Substitutions in a minibinder against a dipteran FGGY carbohydrate kinase domain protein

Target, a carbohydrate kinase FGGY N-terminal domain-containing protein from Diptera: MQSANETYLGLDLSTQKLKAVLLNANLENVAHAEVKFDSDLPEFRTTGGVNAGTAKNEYYVQPVMWIKALDMVLDRIVVQGADLSTVVALSGSAQQHGSLYWS

Starting minibinder: VRAYLRRDDNERIHFTVLLDGDNFVIYLYNDDGDLVMVVDSDGVRVIDRDSVNDDFLLVLFFVFYAVELLLERKRRQ

Predicted starting complex, target first:
């Protein structure tokens, strides 16, 4: 296969959702999807993408939720007929405003 | 595992991953676009140790899982 078939995956992890876009070699959008944490992953019981902690004004995220969101968003891309085998690069960003506690 | 949130002023961590077969290279950048860390199948190279914090490590774990999942999906297709 020639480099003209190569695709690029973009990810944007925000407080409330995970977005994905698949671009072709001309930077055209081939597929895109998102996973909204409150509605698409209700088992985590988030509000605004976060859980309230035990202390006042304390909020947290469970990183396993992000893992499940990754699986779901890629499934949604593939369901649109996209082919992930041609992906040669992944880029994006994450909005982070917190301290990490491992428990 | 819980990642407790503190309100910070709209900082983002940026990443780029290049794939070559089963090999990968992860580049992590701070909000200003400065390279902080390079991670590949051979190891980790820290460019700016002072920029590495809990948020950075959390994003690194997220990117690692994304790479693993993507490589797994590529093998199945």
């Amino acid at each position: 296969m020639q480099s003209a078939n190569e695709t690029y995956l973009g990810l944007d992890l925000s407080t409330q959702k995970l977005k994905a876009v698949l671009l072709n070699a001309n930077l055209e959008n081939v597929a895109h999807a998102e996973v909204k944490f409150d509605s698409d992953l209700p088992e985590f019981r988030t509000t605004g993408g976060v859980n309230a902690g035990t202390a006042k004004n304390e909020y947290y995220v469970q990183p396993v939720m992000w893992i499940k969101a990754l699986d779901m968003v890629l499934d949604r891309i593939v369901v649109q007929g996209a082919d992930l085998s041609t992906v040669v690069a992944l880029s994006g960003s994450a909005q982070q405003h917190g301290s990490l506690y491992w428990s | 595992v819980r990642a407790y949130l503190r309100r910070d002023d709209n900082e983002r961590i940026h990443f780029t991953v290049l794939l070559d077969g089963d090999n990968f290279v992860i580049y992590l950048y701070n909000d200003d676009g400065d390279l902080v860390m390079v991670v590949d199948s051979d190891g980790v190279r820290v460019i700016d140790r002072d920029s590495v914090n809990d948020d950075f490590l959390l994003v690194l774990f997220f990117v690692f899982y994304a790479v693993e999942l993507l490589l797994e999906r590529k093998r199945r297709q």

The binder's first strand pairs with target Tyr59 to Val61, and its second runs along target Val88 to Ala94. Its helix covers a largely hydrophobic face that includes target Leu11, Trp66 and Leu70. All structures and binding outcomes here are computed, with no experiment behind them. Each round modifies the template, the best design so far. Residues belong to the binder unless labelled as the target's.

Round 1 combines p.Tyr4Glu, p.Asn10Gln, p.Arg73Leu and p.Gln77Arg. Tyr4 lies against target Glu58, Tyr60 and Tyr101, loop residue Asn10 grazes target Gln95, Arg73 forms salt bridges with target Asp71 and Asp75, and Gln77 bonds to target Leu84 and Ser85. Predicted verdict: neutral, so the template stays. Glu4 loses most contact and Leu73 the salt bridges, while Gln10 hydrogen-bonds to target Gln95. Losses and gains may cancel.

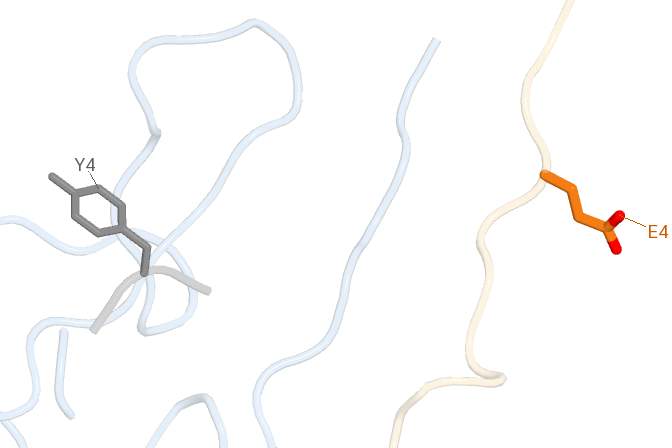
The p.Tyr4Glu site, with old side chain gray and new orange; target residues, blue in close-ups, are too distant to appear here. Throughout, dashed lines are the polar contacts of just the one model drawn; some don't hold up in repeat predictions, and the text doesn't count them.

Round 2 tests p.Phe15His in the second strand, where the ring rests on target Ser91, Gly92 and Ser93. The variant is expected to fall short of the template in binding. His15 adds hydrogen bonds but loses target Ser93, suggesting that a nonpolar ring serves better than extra polar bonds.

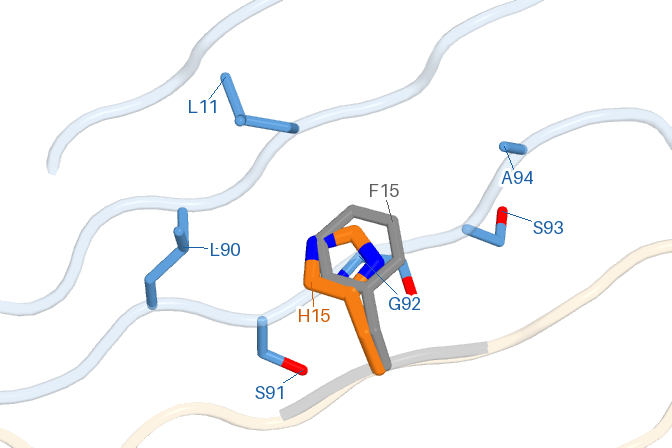
p.Phe15His beside target Ser91, Gly92 and Ser93.

Round 3 brings p.Asp8Ser, p.Ile13Pro, p.Ala66Leu and p.Gln77Arg. Asp8 has no lasting contact, Ile13 pairs with target Ala94, helical Ala66 touches target Leu70, and Gln77 bonds to target Leu84 and Ser85. Together they compromise predicted affinity. Leu66 additionally reaches target Leu11 and Leu90, but Arg77 loses its bonds, and proline may strain the strand. No single cause is isolated.

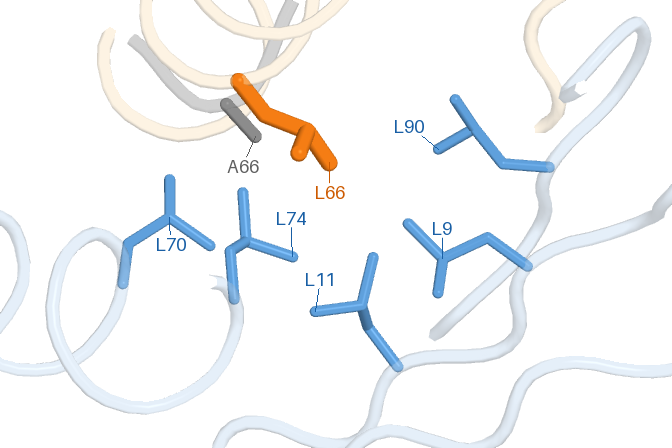
p.Ala66Leu among target Leu11, Leu70 and Leu90.

Round 4 makes p.Ala66Thr alone, at the helix contact with target Leu70. When it is modeled, the complex is about as stable as before. Thr66 adds target Leu90 while neighboring Leu69 and Leu70 lose contacts, so the extra bulk may simply redistribute packing.

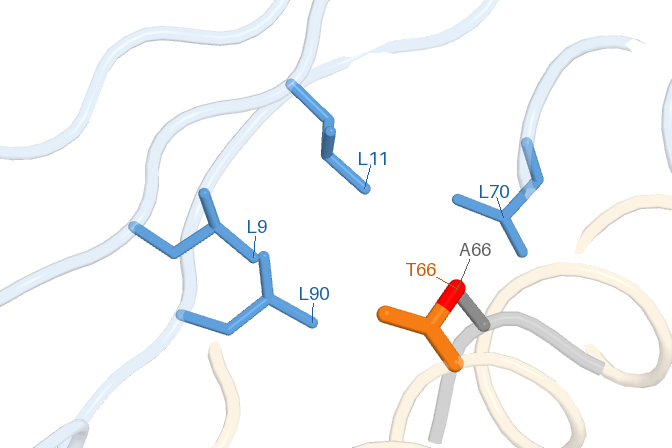
p.Ala66Thr near target Leu70 and Leu90.

Round 5 tries p.Lys74Arg, where the lysine hydrogen-bonds to the backbone of target Ser85 and Val87. Predicted verdict: neutral. Arg74 keeps the bond to target Val87, so either long, positive side chain seems adequate.

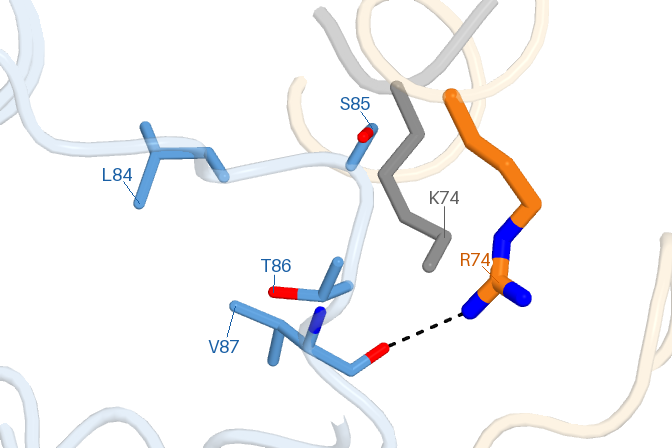
p.Lys74Arg beside target Ser85 and Val87.

Round 6 combines p.Val1Ala, p.Arg2Leu, p.Leu5Ala and p.Phe15Asp. Val1 touches target Pro63 and Trp102, Arg2 bonds to target Tyr60, Leu5 meets target Val50 and Tyr59, and Phe15 covers target Ser91 to Ser93. The variant is expected to bind less well than the template. First-strand contacts thin out, and Asp15 trades packing for hydrogen bonds. That echoes His15, though all four substitutions could contribute.

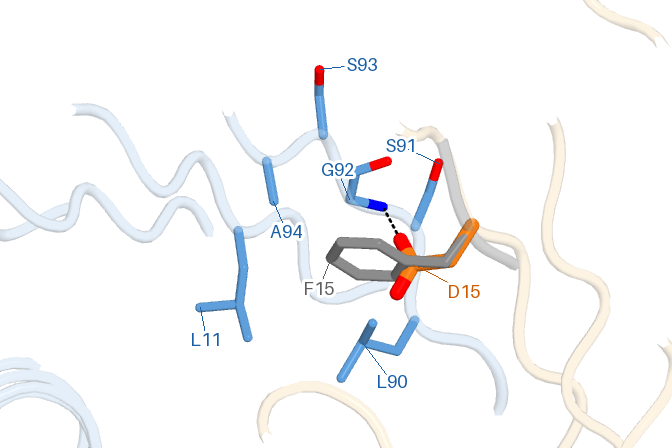
p.Phe15Asp beside target Ser91, Gly92 and Ser93.

Round 7 introduces p.Tyr4Lys, p.Leu5Ser, p.Asp54Lys and p.Phe62Tyr. Tyr4 and Leu5 lie along target Glu58 to Tyr60, Asp54 bonds to target Leu100, and Phe62 sits among target Leu11, Leu13, Leu18, Trp66 and Leu70. Predicted affinity drops sharply. Positions 4, 5 and 54 largely disengage, and Tyr62 loses target Leu11 and Leu18. A hydroxyl may suit this greasy pocket poorly, but the losses are confounded.

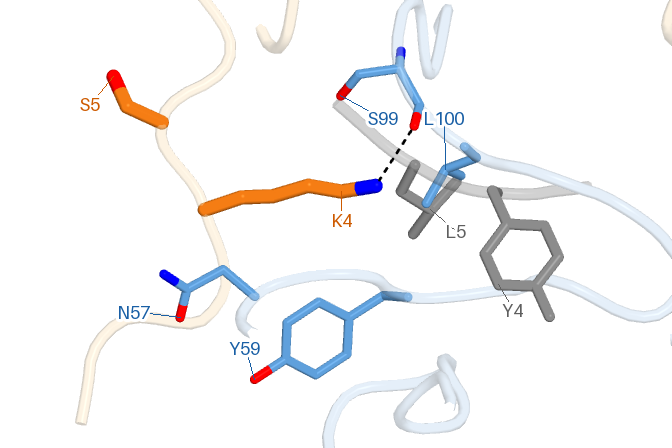
p.Tyr4Lys and p.Leu5Ser near target Tyr59, Ser99 and Leu100.

Round 8 makes p.Tyr4Gly, removing the ring that meets target Glu58, Tyr60 and Tyr101. The modeled complex is essentially as stable as before. Gly4 only brushes target Tyr101 and Trp102, and Arg2 also loses target Tyr60. The contacts do not explain this tolerance, but the ring appears dispensable.

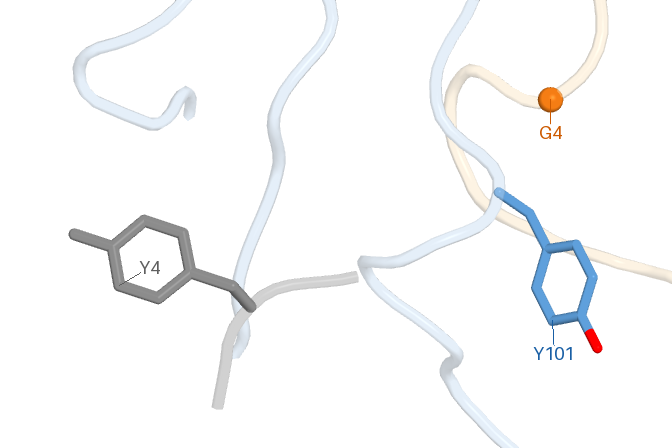
p.Tyr4Gly near target Tyr101.

Round 9 tests p.Arg73Phe. This helical arginine pairs with target Asp71 and Asp75 and leans on target Leu74 and Leu84. Predicted verdict: gain, and the variant becomes the template. Phe73 settles against target Val78 and Leu84. Covering that hydrophobic patch is probably worth more than salt bridges that compete with water. Leu73 in round 1 did not reach target Val78.

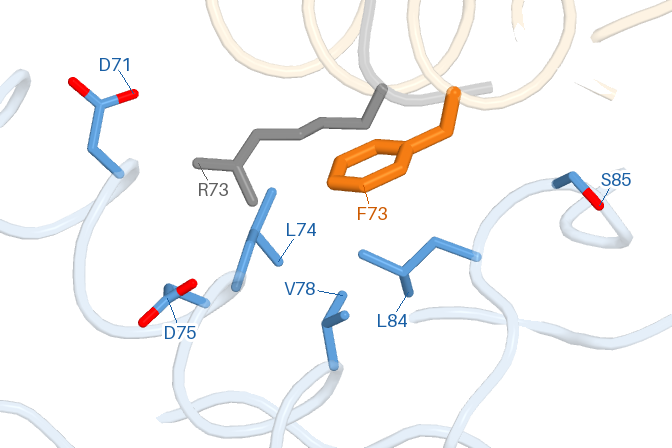
p.Arg73Phe with target Asp71, Asp75, Val78 and Leu84.

Round 10 combines p.Ile13Tyr, p.His14Ser, p.Phe15Asn and p.Phe73Met. Ile13 touches target Gln96, His14 target Ser93, Phe15 now also target Leu11 and Leu90, and Phe73 target Val78 and Leu84. The variant is expected to fall far short of the template in binding. Tyr13 keeps its contacts, but Ser14 nearly detaches, Asn15 leaves both leucines and Met73 loses target Val78. Shedding two hydrophobic anchors together is a plausible cause.

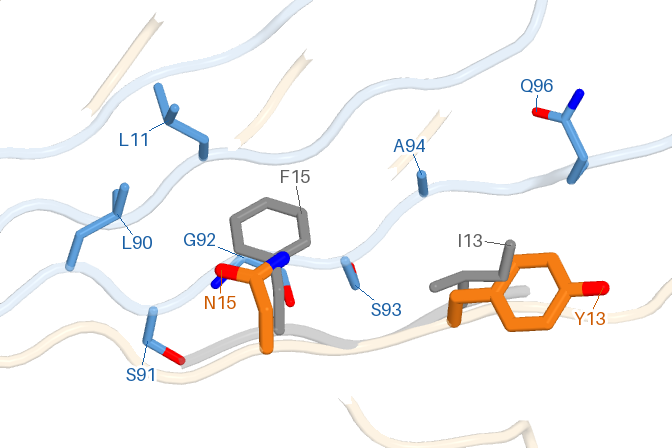
p.Phe15Asn and p.Ile13Tyr along target Leu90 to Ala94 and Gln96.

Round 11 tries p.Arg7Leu, at a loop position with no lasting target contact. Predicted affinity is conserved, and the template stays. Leu7 finds no partner either, which probably explains the indifference.

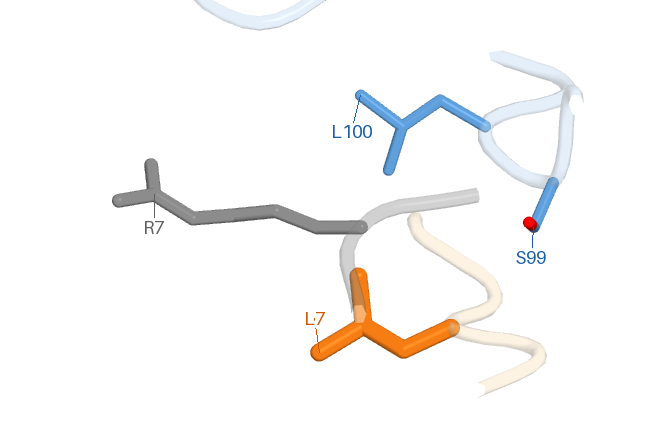
p.Arg7Leu near target Ser99 and Leu100.

Round 12 brings p.Leu5Lys, p.Arg12Tyr, p.Leu19Ala and p.Phe56Ile. Leu5 touches target Tyr59 and His97, and Arg12 forms a salt bridge with target Asp12 and bonds to target Leu13, Ser93 and Gln95. Leu19 meets target Val87 and Val88, while Phe56 skims target Gln96. When these are modeled, the complex is destabilized. Lys5 gains a bond to target Thr15, but Ala19 loses target Val87 and Tyr12 loses the whole polar network, perhaps the costliest change.

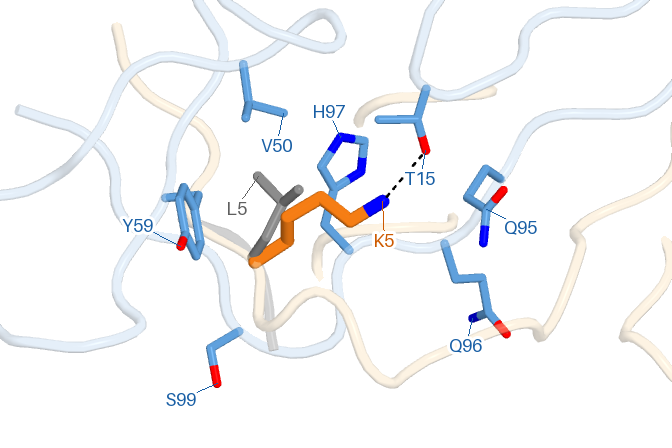
p.Leu5Lys with target Thr15, Tyr59 and His97.

Round 13 combines p.Leu5Ile, p.Asp9Asn, p.Glu11Asp and p.Asp55Ala. Leu5 pairs with target Tyr59, Asp9 and Glu11 make backbone bonds to target Gln95 and Gln96 respectively, and helical Asp55 bonds to target His97 and Gly98. Predicted verdict: loss. Asp11 holds on, but Ile5 and Asn9 detach and Ala55 loses its hydrogen bonds. A looser grip around this target loop may be responsible.

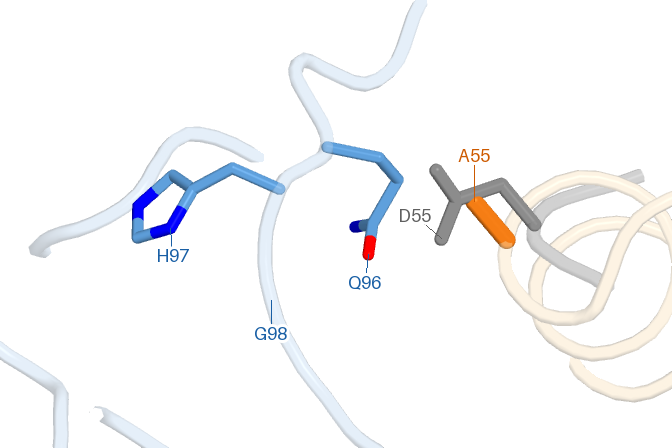
p.Asp55Ala beside target Gln96, His97 and Gly98.

Round 14 makes p.Ala3Val, p.Arg6Asp, p.His14Phe and p.Asp55Ala. Ala3 and Arg6 pair through their backbones with target Val61 and His97 respectively, His14 touches target Ser93, and Asp55 bonds to target His97 and Gly98. The variant is expected to equal the template in binding and is set aside. Val3 adds target Pro63, perhaps offsetting bonds lost by Asp6 and Ala55. Evidently Ala55 can be tolerated in some settings.

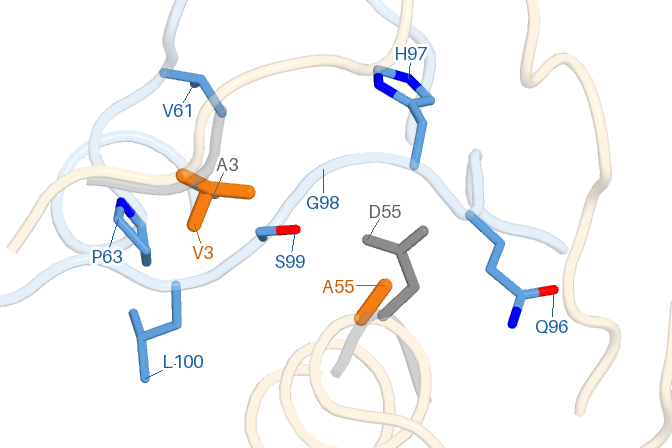
p.Ala3Val and p.Asp55Ala near target Val61, Pro63 and Gln96 to Gly98.

Round 15 introduces p.Arg2Lys, p.Arg12Asn, p.Val17Leu and p.Asn53Val. Arg2 bonds to target Tyr60, Arg12 holds its network around target Asp12, Val17 pairs with target Leu90, and Asn53 grazes target Gln96. Predicted affinity is severely compromised. The binder shifts position, Lys2 and Val53 disengage, and Asn12 lacks the salt bridge. As in round 12, losing Arg12 is a suspect, though it is never isolated.

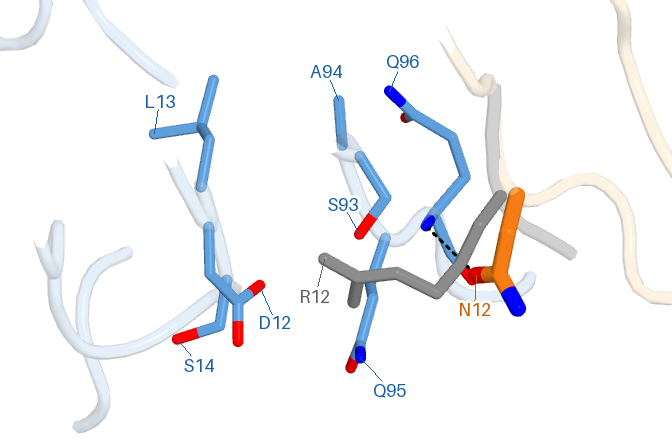
p.Arg12Asn near target Asp12, Ser93, Gln95 and Gln96.

Round 16 alters the helix with p.Asp54Glu, p.Asp55Ile, p.Phe62Ser and p.Phe73Tyr. The aspartates meet target Leu100 and Gln96 to Gly98, Phe62 fills the pocket by target Trp66, and Phe73 covers target Val78 and Leu84. In the model, the complex is destabilized. Tyr73 keeps both contacts, Glu54 detaches, Ile55 loses the hydrogen bonds and Ser62 hardly reaches the pocket walls. The emptied pocket is the likeliest cost.

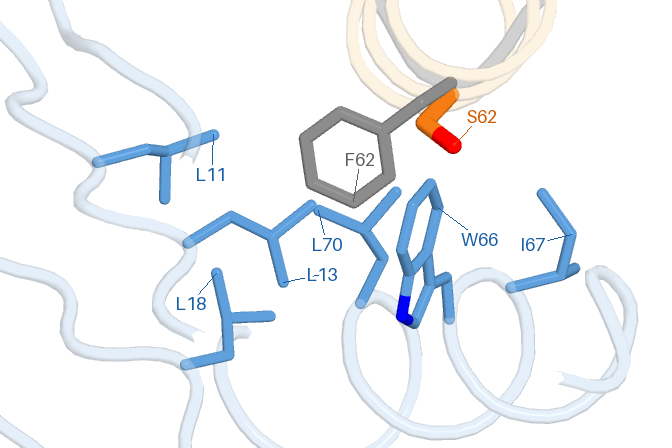
p.Phe62Ser among target Leu11, Leu13, Leu18, Trp66 and Leu70.

Round 17 tests p.Tyr65Gln. The helical tyrosine lies on target Ile67 and Leu70 and hydrogen-bonds to target Asp71. Predicted verdict: neutral. Gln65 retains only target Ile67, suggesting that the other contacts add little or are offset by nearby repacking.

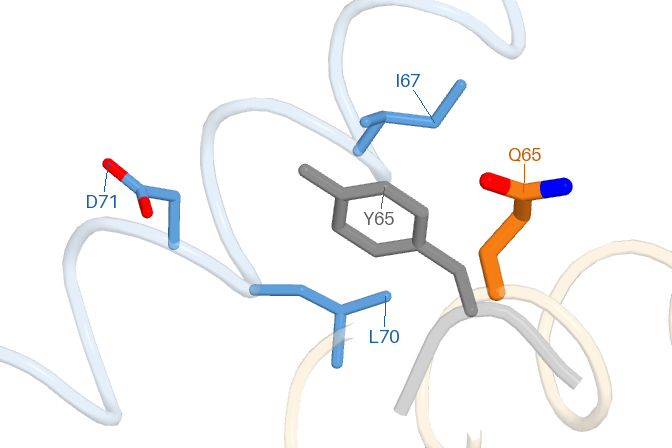
p.Tyr65Gln beside target Ile67, Leu70 and Asp71.

Round 18 combines p.Ala3Val, p.Arg6Asp, p.Arg7Leu and p.Asp9Asn. Ala3, Arg6 and Asp9 make backbone bonds to target Val61, His97 and Gln95 respectively, while Arg7 is unengaged. The variant is expected to surpass the template in binding, and replaces it. Val3 now touches target Pro63, Ser99 and Trp102, and Leu7 reaches target Val50, Tyr59 and His97. Asp6 and Asn9 add backbone bonds to target Gly98 and His97 respectively. Each substitution appeared earlier without a gain, so they probably cooperate in seating the strand and loop.

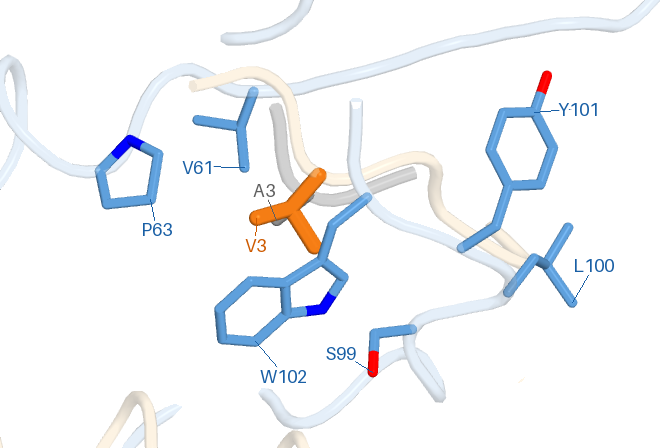
p.Ala3Val among target Val61, Pro63, Ser99 and Trp102.

The best design carries p.Ala3Val, p.Arg6Asp, p.Arg7Leu, p.Asp9Asn and p.Arg73Phe. It has a confidently modeled interface and is predicted to bind better than the start.

Final minibinder: VRVYLDLDNNERIHFTVLLDGDNFVIYLYNDDGDLVMVVDSDGVRVIDRDSVNDDFLLVLFFVFYAVELLLEFKRRQ

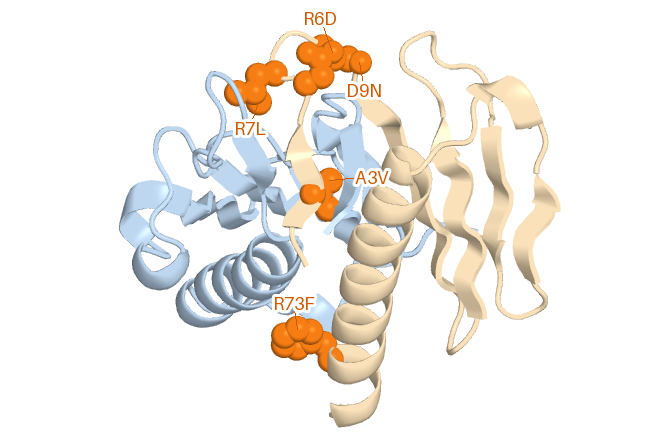
The final complex, with target pale blue, binder pale orange and substituted side chains as orange spheres.

For this target, the predictions favor backbone pairing along both binder strands, reinforced by nonpolar anchors. Single substitutions support phenylalanine at 15, over target Ser91 to Ser93, and at 73, against target Val78 and Leu84. Evidence from combined substitutions favors Phe62 in the leucine-lined pocket, Arg12 facing target Asp12, and keeping Leu5. Val3, Asp6, Leu7 and Asn9 are favored as a set. Positions 4 and 65 tolerate smaller residues, 66 accepts threonine and 74 accepts arginine. The predictions discourage polar replacements at 15 or 62, removing the long positive side chain at 12, and stripping several first-strand contacts at once.